The nanobody covered a largely hydrophobic surface on a rhodanese domain-containing protein from Helicobacter. Helices supplied aromatic and aliphatic side chains, and the neighbouring C-terminal loop offered a mix of nonpolar surface and hydrogen-bonding groups.

Target sequence: MYIKHKSLATPIDLQNDKLDNCIIIDLRSRGYFLISHIPNALNLDSLSRISFIAQENPDKRIVLYCHSGASAADFGNKLVEMGYKNIFYLDENFFNLPKMGITIQYNT

Starting nanobody: QLQLVESGGGLVQAGGSLRLSCTASGSKSPGGWFRQGPGKEREFVAYIQDIDGAKYYADSVKGRFTISRDNAKNTLYLQMNSLKSEDTAVYYCAAAVPRNPGLIVWGKGTRVTVSS

The predicted pose of the binder on its target:
Amino acid sequence: MYIKHKSLATPIDLQNDKLDNCIIIDLRSRGYFLISHIPNALNLDSLSRISFIAQENPDKRIVLYCHSGASAADFGNKLVEMGYKNIFYLDENFFNLPKMGITIQYNT
Amino acid sequence: QLQLVESGGGLVQAGGSLRLSCTASGSKSPGGWFRQGPGKEREFVAYIQDIDGAKYYADSVKGRFTISRDNAKNTLYLQMNSLKSEDTAVYYCAAAVPRNPGLIVWGKGTRVTVSS
């Protein structure tokens, strides 16, 4: 698996992962989220709120994504440095996600 | 194939009003307005949900801007009242591409300049 943005968090291998048992966090600004996003994703860019979710859900994978993977990798670093072990990210451009088999919800 | 064309921009004095339009050439109408001011990143302005017509606004424009849609004309509107110099920007409408919704189609933009 090729890694574009390195992180202490674990990159998801989208070819082999169905994203089950996850809490998915969309780090993009609200306007982009409103246009389209991964179904059931939470739109959050607050490190403190994301860390609270990770703390309350230690048995689930917290999967971060953004436009390109860069912010997700950076937030992933910060969360792992805070001590959370269940932190994952999508190291992929959002616009490529449908081609990789990820359903994208839009204007519905 | 989906093309978005914005219109209605121009020069206006502070306190004035403008109405922007965005006409879509495809089967799905746009739902969002964004803007990009000088030296700034593109930012969210307003969005209208297709199914229930719910409207969303950036805090900076609430109470001054109104988004609306005319489905018969496949046209999205942005009524801008009480304009401020901070509203000076190129305004873009946006839509997800139905067959590839990870992609966003942007119009070419329409320029709004608010002078004192």

All structures and effects on binding were computed, with an interface score standing in for experiment. Numbering is sequential along each chain and follows no antibody scheme. Mutations always belong to the binder.

## Design 1: positions 47, 50 and 101

Tyr47Phe/Asp50Ser/Pro101Ile scored far below the starting design. Tyr47, at the start of CDR2, had hydrogen-bonded to target Asn107 and the backbone of target Leu34, while Pro101 in CDR3 had rested against target Ile104 and Tyr106. Phenylalanine lacks the hydroxyl and isoleucine lacks proline's rigid ring, but without a reliable model of the complex the cause stayed open.

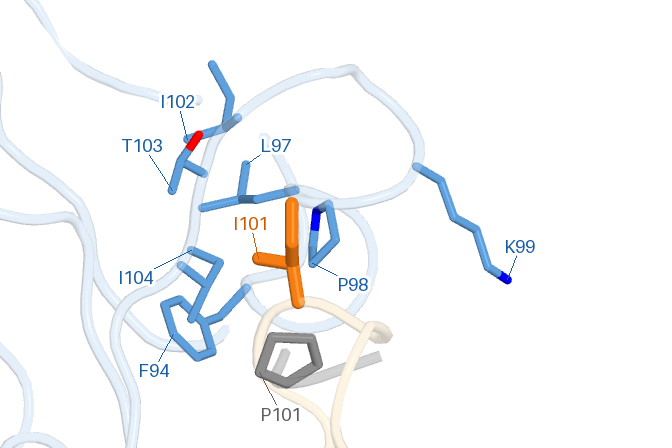
Pro101Ile is overlaid on the earlier pose near target Pro98 and Ile104, with the old side chain gray, the new one orange and target residues blue. The close-ups each come from a single predicted structure, whose polar contacts are dashed; the text follows the consensus of the predictions, so the two can differ.

## Design 2: positions 50 and 103

Asp50Leu/Leu103Gly was far inferior to the start by the score. Asp50 in CDR2 had lain against target Asn107, and Leu103 in CDR3 against target Phe95. Glycine removes a nonpolar side chain and loosens the backbone, but the variant could not be placed with confidence, and neither mutation was tested alone.

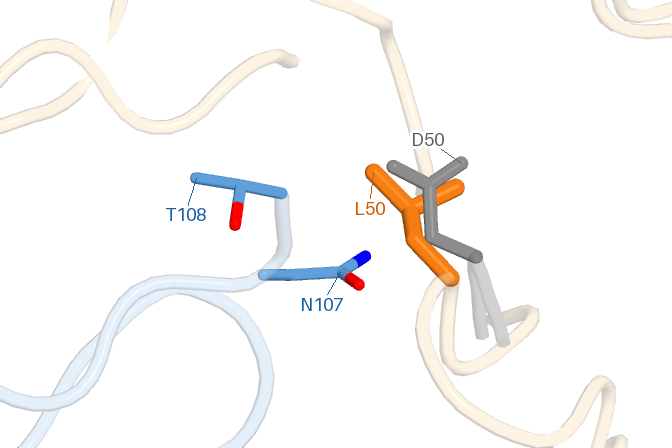
Asp50Leu is shown beside target Asn107 and Thr108.

## Design 3: positions 50 and 102

Asp50His/Gly102Tyr also scored far below the start, yielding no dependable pose. Gly102 had grazed target Phe94, Phe95, Pro98 and Ile104. A glycine so closely surrounded may leave little room for an aromatic ring, although the histidine could have contributed too.

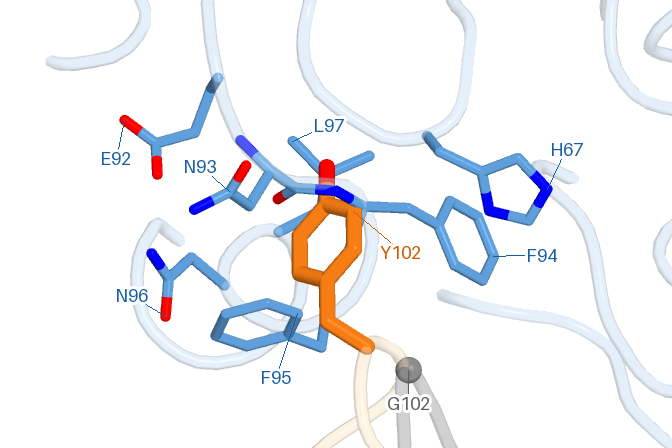
Gly102Tyr is superimposed on the earlier pose near target His67, Phe94 and Phe95.

## Design 4: positions 47, 48 and 102

With Tyr47Trp/Ile48Arg/Gly102Tyr, the nanobody scored far below the start. Tyr47 had fitted against target Leu34 and Ile35, while Ile48 had only brushed target Asn107. All three replacements added bulk, so crowding is plausible, but the new contacts could not be established.

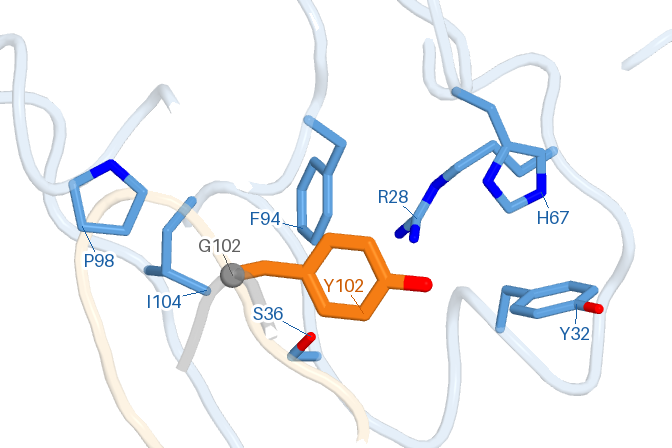
Gly102Tyr is laid onto the earlier pose among target Tyr32, Ser36, Phe94 and Ile104.

## Design 5: positions 49 and 101

Gln49Tyr/Pro101Tyr proved much inferior to the start by the score. Gln49 had scarcely reached target Asn107, whereas Pro101 had combined nonpolar packing with a backbone hydrogen bond to target Ser36. Replacing proline may have disturbed the loop shape behind those contacts, though the predicted complex was too uncertain to tell.

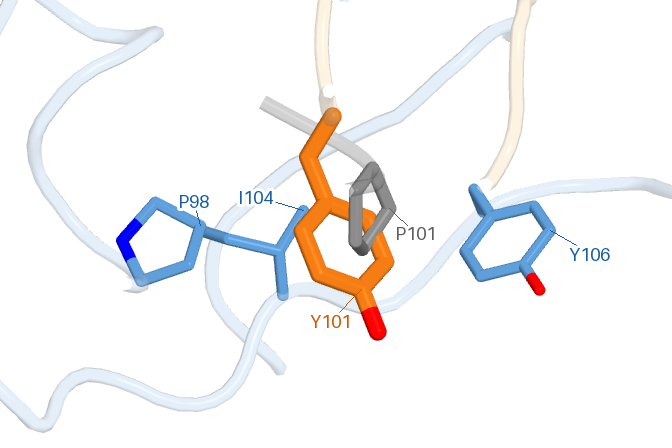
Pro101Tyr appears with target Pro98, Ile104 and Tyr106.

## Design 6: positions 48 and 100

Ile48Tyr/Asn100Tyr scored far below the start and had no trustworthy pose. Both original residues had made only glancing contacts, Ile48 with target Asn107 and Asn100 in CDR3 with target Phe95 and Pro98. Those contacts did not explain so large a drop.

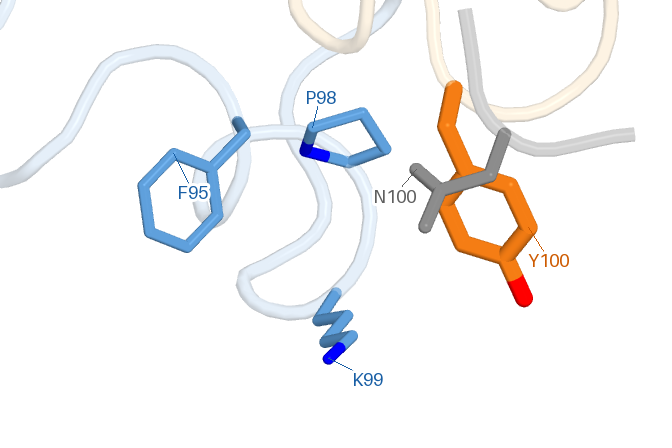
Asn100Tyr is overlaid on the earlier pose beside target Phe95, Pro98 and Lys99.

## Design 7: positions 95 and 100

By the score, Ala95Thr/Asn100Glu was far inferior to the start, which remained the running best. Ala95, at the base of CDR3, had lightly touched target Ile35. A branched side chain there, or a charge near target Phe95, may have fitted poorly, but no reliable pose was available to check either idea.

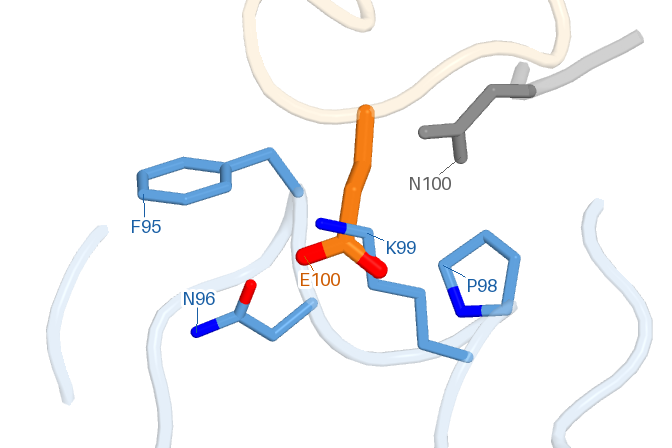
Asn100Glu is placed on the earlier pose near target Phe95, Asn96, Pro98 and Lys99.

## Design 8: positions 50, 55 and 97

Asp50Ser/Lys55Thr/Val97Asn scored far above the start and became the running best. Ser50 kept the backbone hydrogen bond that aspartate had made to target Asn107, and added hydrogen bonds to that residue and to the backbone of target Thr108. The binder's Ile48 also gained a backbone bond to target Asn107, while its Tyr57 lost one to target Arg30.

A small hydroxyl seemed well suited to the target's polar tail. Binder positions 55 and 97 had no steady target contact before or after, but indirect effects were possible, so serine could not take sole credit.

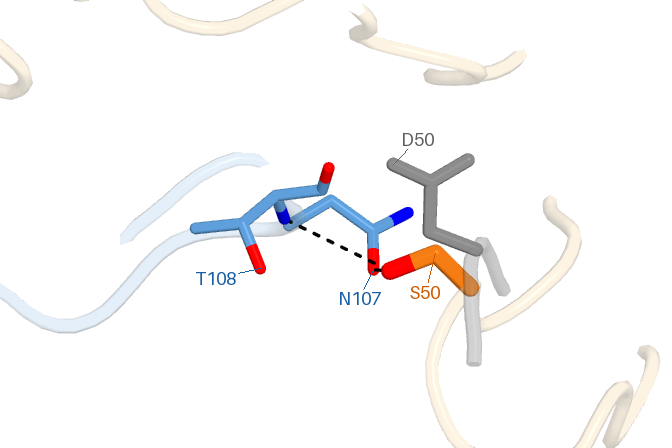
Asp50Ser is shown next to target Asn107 and Thr108.

## Design 9: positions 56 and 100

Tyr56Trp/Asn100Glu scored far below the new running best. On the strand following CDR2, Trp56 lay against target Leu34 as tyrosine had. Asn100, however, had hydrogen-bonded to the backbone of target Phe95 in the running best, and Glu100 merely skimmed target Lys99. Glutamate cannot donate a hydrogen bond as asparagine's amide can, making this the likelier source of the loss.

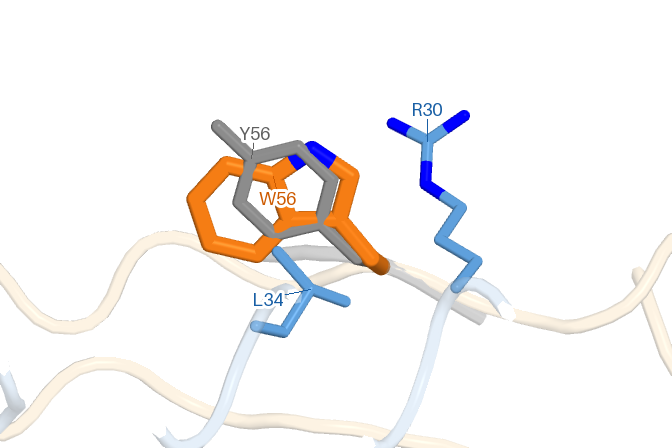
Tyr56Trp is drawn with target Arg30 and Leu34.

## Design 10: positions 101 and 103

Pro101Val/Leu103Tyr was far inferior to the running best by the score. Pro101 had nestled against target Pro98, Ile104 and Tyr106, and Leu103 against target Phe95. Both replacements offered nonpolar surface, yet no convincing pose emerged, suggesting that this stretch of CDR3 depended on shape as well as hydrophobicity.

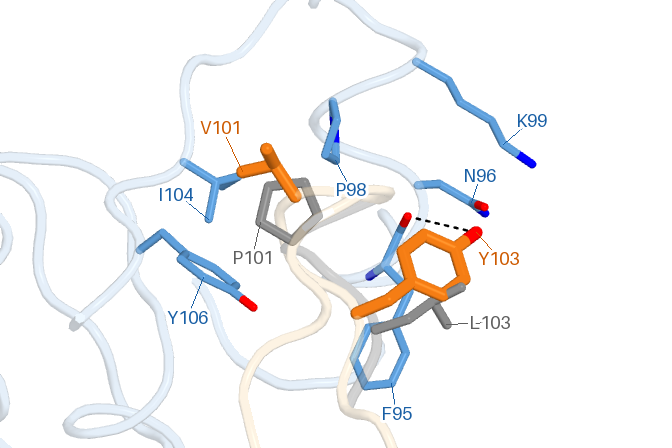
Pro101Val and Leu103Tyr appear near target Phe95, Pro98, Ile104 and Tyr106.

## Design 11: positions 32 and 56

Gly32Ile/Tyr56Ile scored above the running best, and both mutations were carried forward. In CDR1, Gly32 had hardly reached target Ile35, whereas Ile32 packed against target Gly31 and Ile35. A glycine in a helix leaves an open patch that a partner's aliphatic side chain can cover, which may explain the gain.

Ile56 maintained the contact with target Leu34, and the binder's Phe44 picked up target Arg30. The design advanced even though Tyr47 lost both hydrogen bonds and its contact with target Ile35.

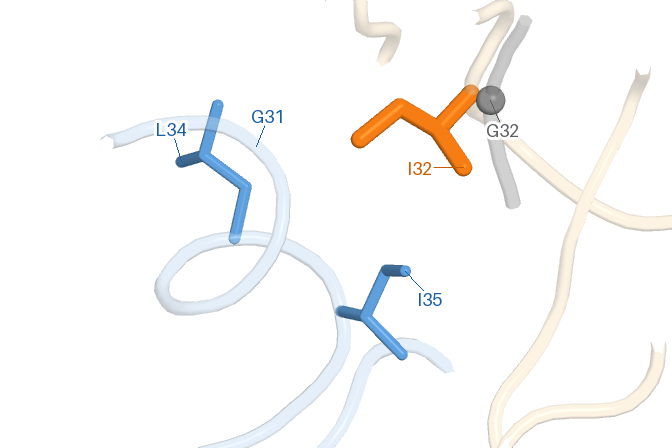
Gly32Ile is shown with target Gly31, Leu34 and Ile35.

## Design 12: positions 28, 50 and 56

Lys28Thr/Ser50Leu/Ile56Tyr was superior by the score and took over as the running best. Leu50 gave up serine's side-chain hydrogen bond but kept the backbone bond to target Asn107 and packed against target Asn107 and Thr108. Its neighbour Gln49 gained a hydrogen bond to target Asn107.

Thr28 in CDR1 lost lysine's contact with target Thr108, the restored Tyr56 made no steady contact, and Phe44 left target Arg30. The new interactions along the target's tail plausibly outweighed these losses, since even polar residues offer surface for a leucine to cover.

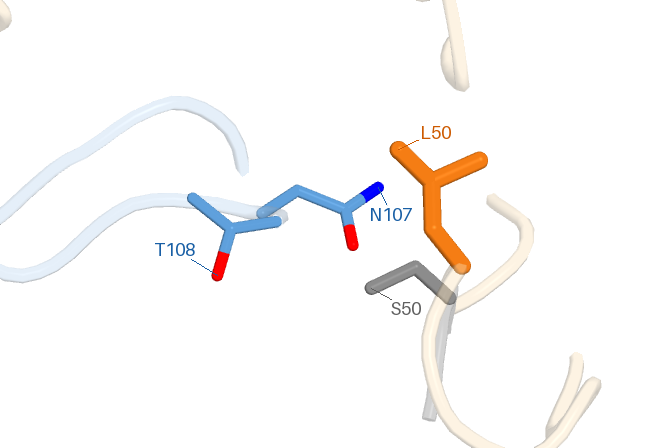
Ser50Leu is drawn beside target Asn107 and Thr108.

## Design 13: positions 32, 49 and 103

Ile32Gly/Gln49Arg/Leu103Ser scored about level with the running best and was not kept. Gly32 gave up the packing on target Gly31 and Ile35, Arg49 lost the hydrogen bond to target Asn107, and Ser103 only grazed target Phe95. Tyr47 and Leu50 also shed some packing on the target's tail.

In possible compensation, Tyr47 regained its bond to the backbone of target Leu34 and its contact with target Ile35, and Phe44 returned to target Arg30.

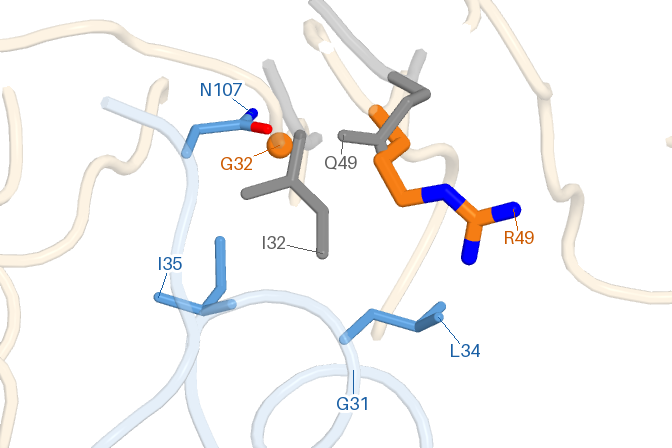
Ile32Gly and Gln49Arg appear with target Gly31, Leu34, Ile35 and Asn107.

## Design 14: positions 31, 47 and 103

Gly31His/Tyr47Ile/Leu103Asn scored far below the running best, with no reliable placement. Tyr47 had spanned target Leu34 and Asn107, a reach that isoleucine may lack. Histidine also added bulk where the binder's Gly31 had brushed target Asn107, and asparagine made position 103 polar, so the cause could not be isolated.

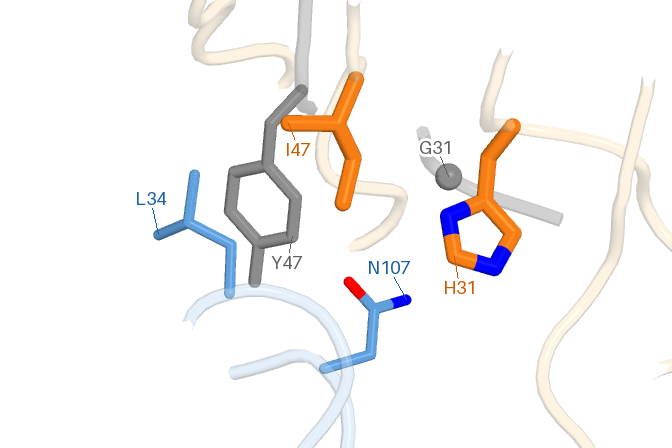
Tyr47Ile and Gly31His are shown near target Leu34 and Asn107.

## Design 15: positions 98, 100 and 101

By the score, Pro98Ile/Asn100Tyr/Pro101Leu was much inferior to the running best. The binder's Pro98 had only skimmed target Tyr106, but Asn100 and Pro101 had hydrogen-bonded to target Phe95 and Ser36, respectively. Removing two prolines and an amide may have unsettled CDR3, although its new position remained uncertain.

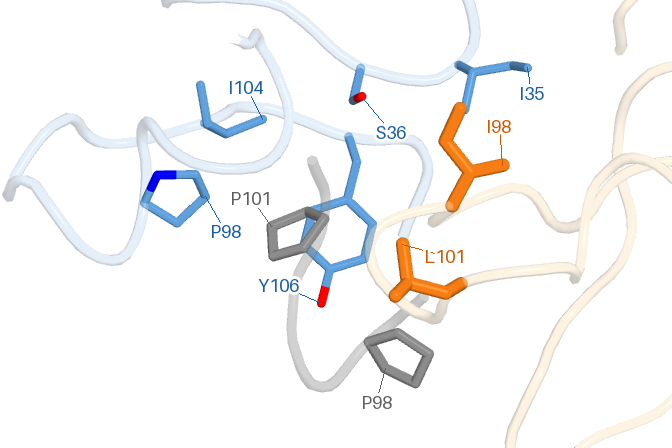
Pro101Leu and Pro98Ile are overlaid on the earlier pose near target Ser36, Ile104 and Tyr106.

## Design 16: positions 47, 101 and 102

Tyr47Asp/Pro101Tyr/Gly102Tyr scored far below the running best and gave no dependable complex. A short, charged side chain replaced the ring that had covered target Leu34, and two large rings replaced compact residues beside target Ile104. Lost packing, crowding or both could have been responsible.

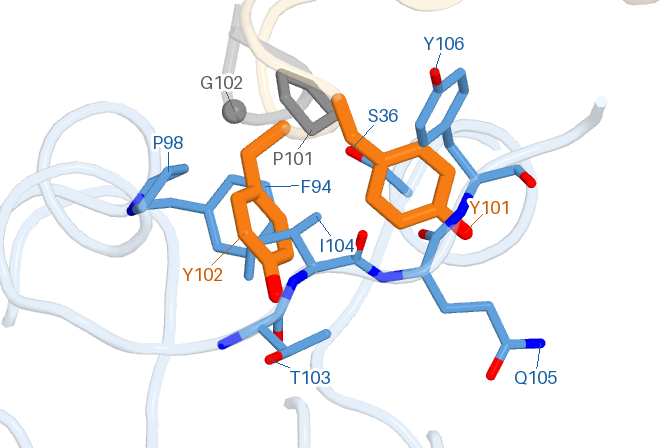
Pro101Tyr and Gly102Tyr are laid onto the earlier pose among target Ser36, Phe94, Pro98, Ile104 and Tyr106.

## Design 17: positions 32, 49 and 100

Ile32Gly/Gln49Arg/Asn100Tyr was far inferior to the running best by the score. Gly32 lost its hold on the target helix and Arg49 the bond to target Asn107, while Tyr47 and Tyr56 recovered contacts around target Leu34. Tyr100 made no steady contact, forfeiting the hydrogen bond to the backbone of target Phe95. Because the first two mutations had been tolerated alongside Leu103Ser in design 13, Asn100Tyr was the probable cause.

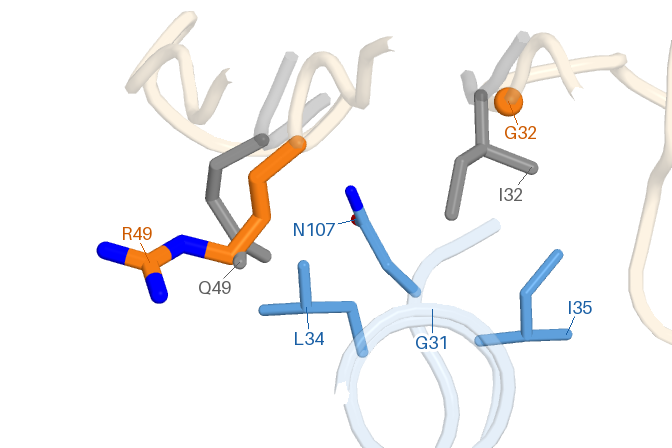
Ile32Gly and Gln49Arg are drawn beside target Gly31, Leu34, Ile35 and Asn107.

## Design 18: positions 31, 32 and 103

Gly31Glu/Ile32Leu/Leu103Pro scored far below the running best. The mutations put a charge near target Asn107, reshaped the side chain covering target Gly31 and Ile35, and constrained the CDR3 backbone beside target Phe95. With no credible pose, their effects could not be separated.

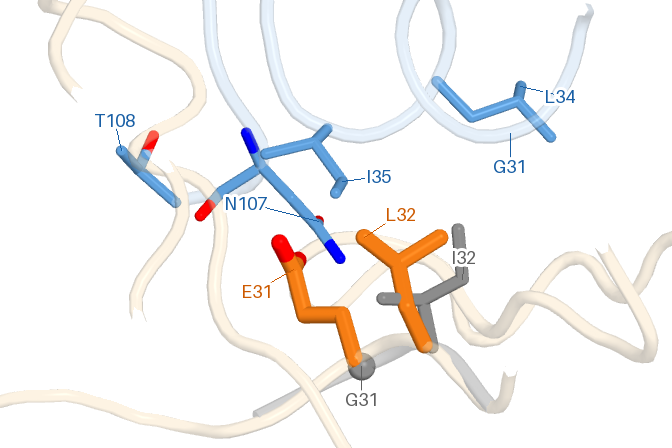
Ile32Leu and Gly31Glu are superimposed on the earlier pose near target Gly31, Ile35 and Asn107.

## Design 19: positions 48, 102 and 103

Ile48Val/Gly102Asp/Leu103Ile was much inferior to the running best by the score. Ile48 had bonded through its backbone to target Asn107 and Leu103 had leaned on target Phe95, but both substitutions were conservative. Aspartate beside target Phe94, Phe95 and Pro98 was the stronger suspect, since burying a charge is costly, though the pose was too uncertain to confirm this.

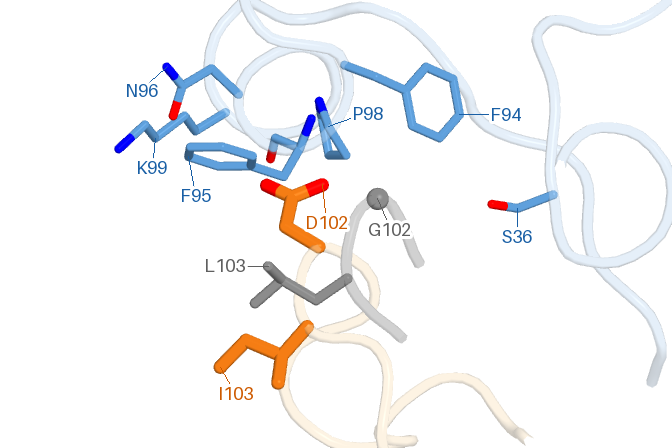
Gly102Asp and Leu103Ile are placed on the earlier pose near target Ser36, Phe94, Phe95 and Pro98.

## What the predictions favor

Design 12 was the best overall, scoring far above the start with a confidently predicted interface. It differed from the start by Lys28Thr/Gly32Ile/Asp50Leu/Lys55Thr/Val97Asn.

Final nanobody: QLQLVESGGGLVQAGGSLRLSCTASGSTSPGIWFRQGPGKEREFVAYIQLIDGATYYADSVKGRFTISRDNAKNTLYLQMNSLKSEDTAVYYCAAANPRNPGLIVWGKGTRVTVSS

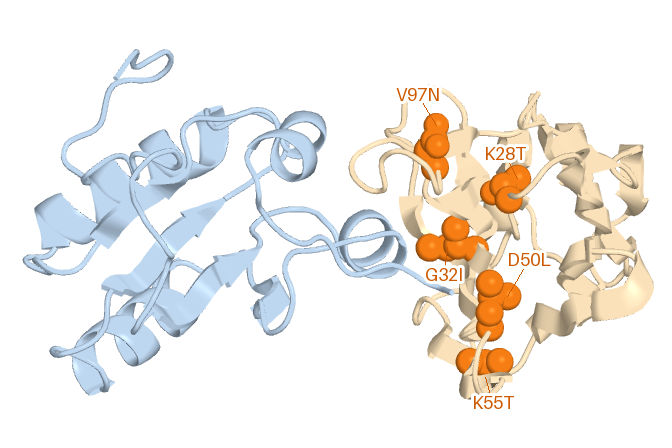
The final complex is shown with the target pale blue, the binder pale orange and the side chains that differ from the start as orange spheres.

Over the target helix bearing Gly31, Tyr32, Leu34 and Ile35, the predictions favor nonpolar cover, supplied by the binder's Ile32, Phe34, Phe44, Tyr47, Ile104 and Trp106. Along target Asn107 and Thr108, they favor backbone hydrogen bonds from binder positions 48 and 50, with either a hydrogen-bonding serine or a packing leucine at 50. In CDR3, they favor the Asn100 amide against the backbone of target Phe95, Pro101 against target Ser36, Ile104 and Tyr106, and a compact Gly102. The binder's Ile32, Gln49 and Leu103 added contacts but could be replaced together in one design with little change.

The predictions argue against bulk or charge at binder positions 100 and 102, and against replacing Tyr47 or Pro101. Every design with such a mutation scored far below its running best, although each carried other mutations as well.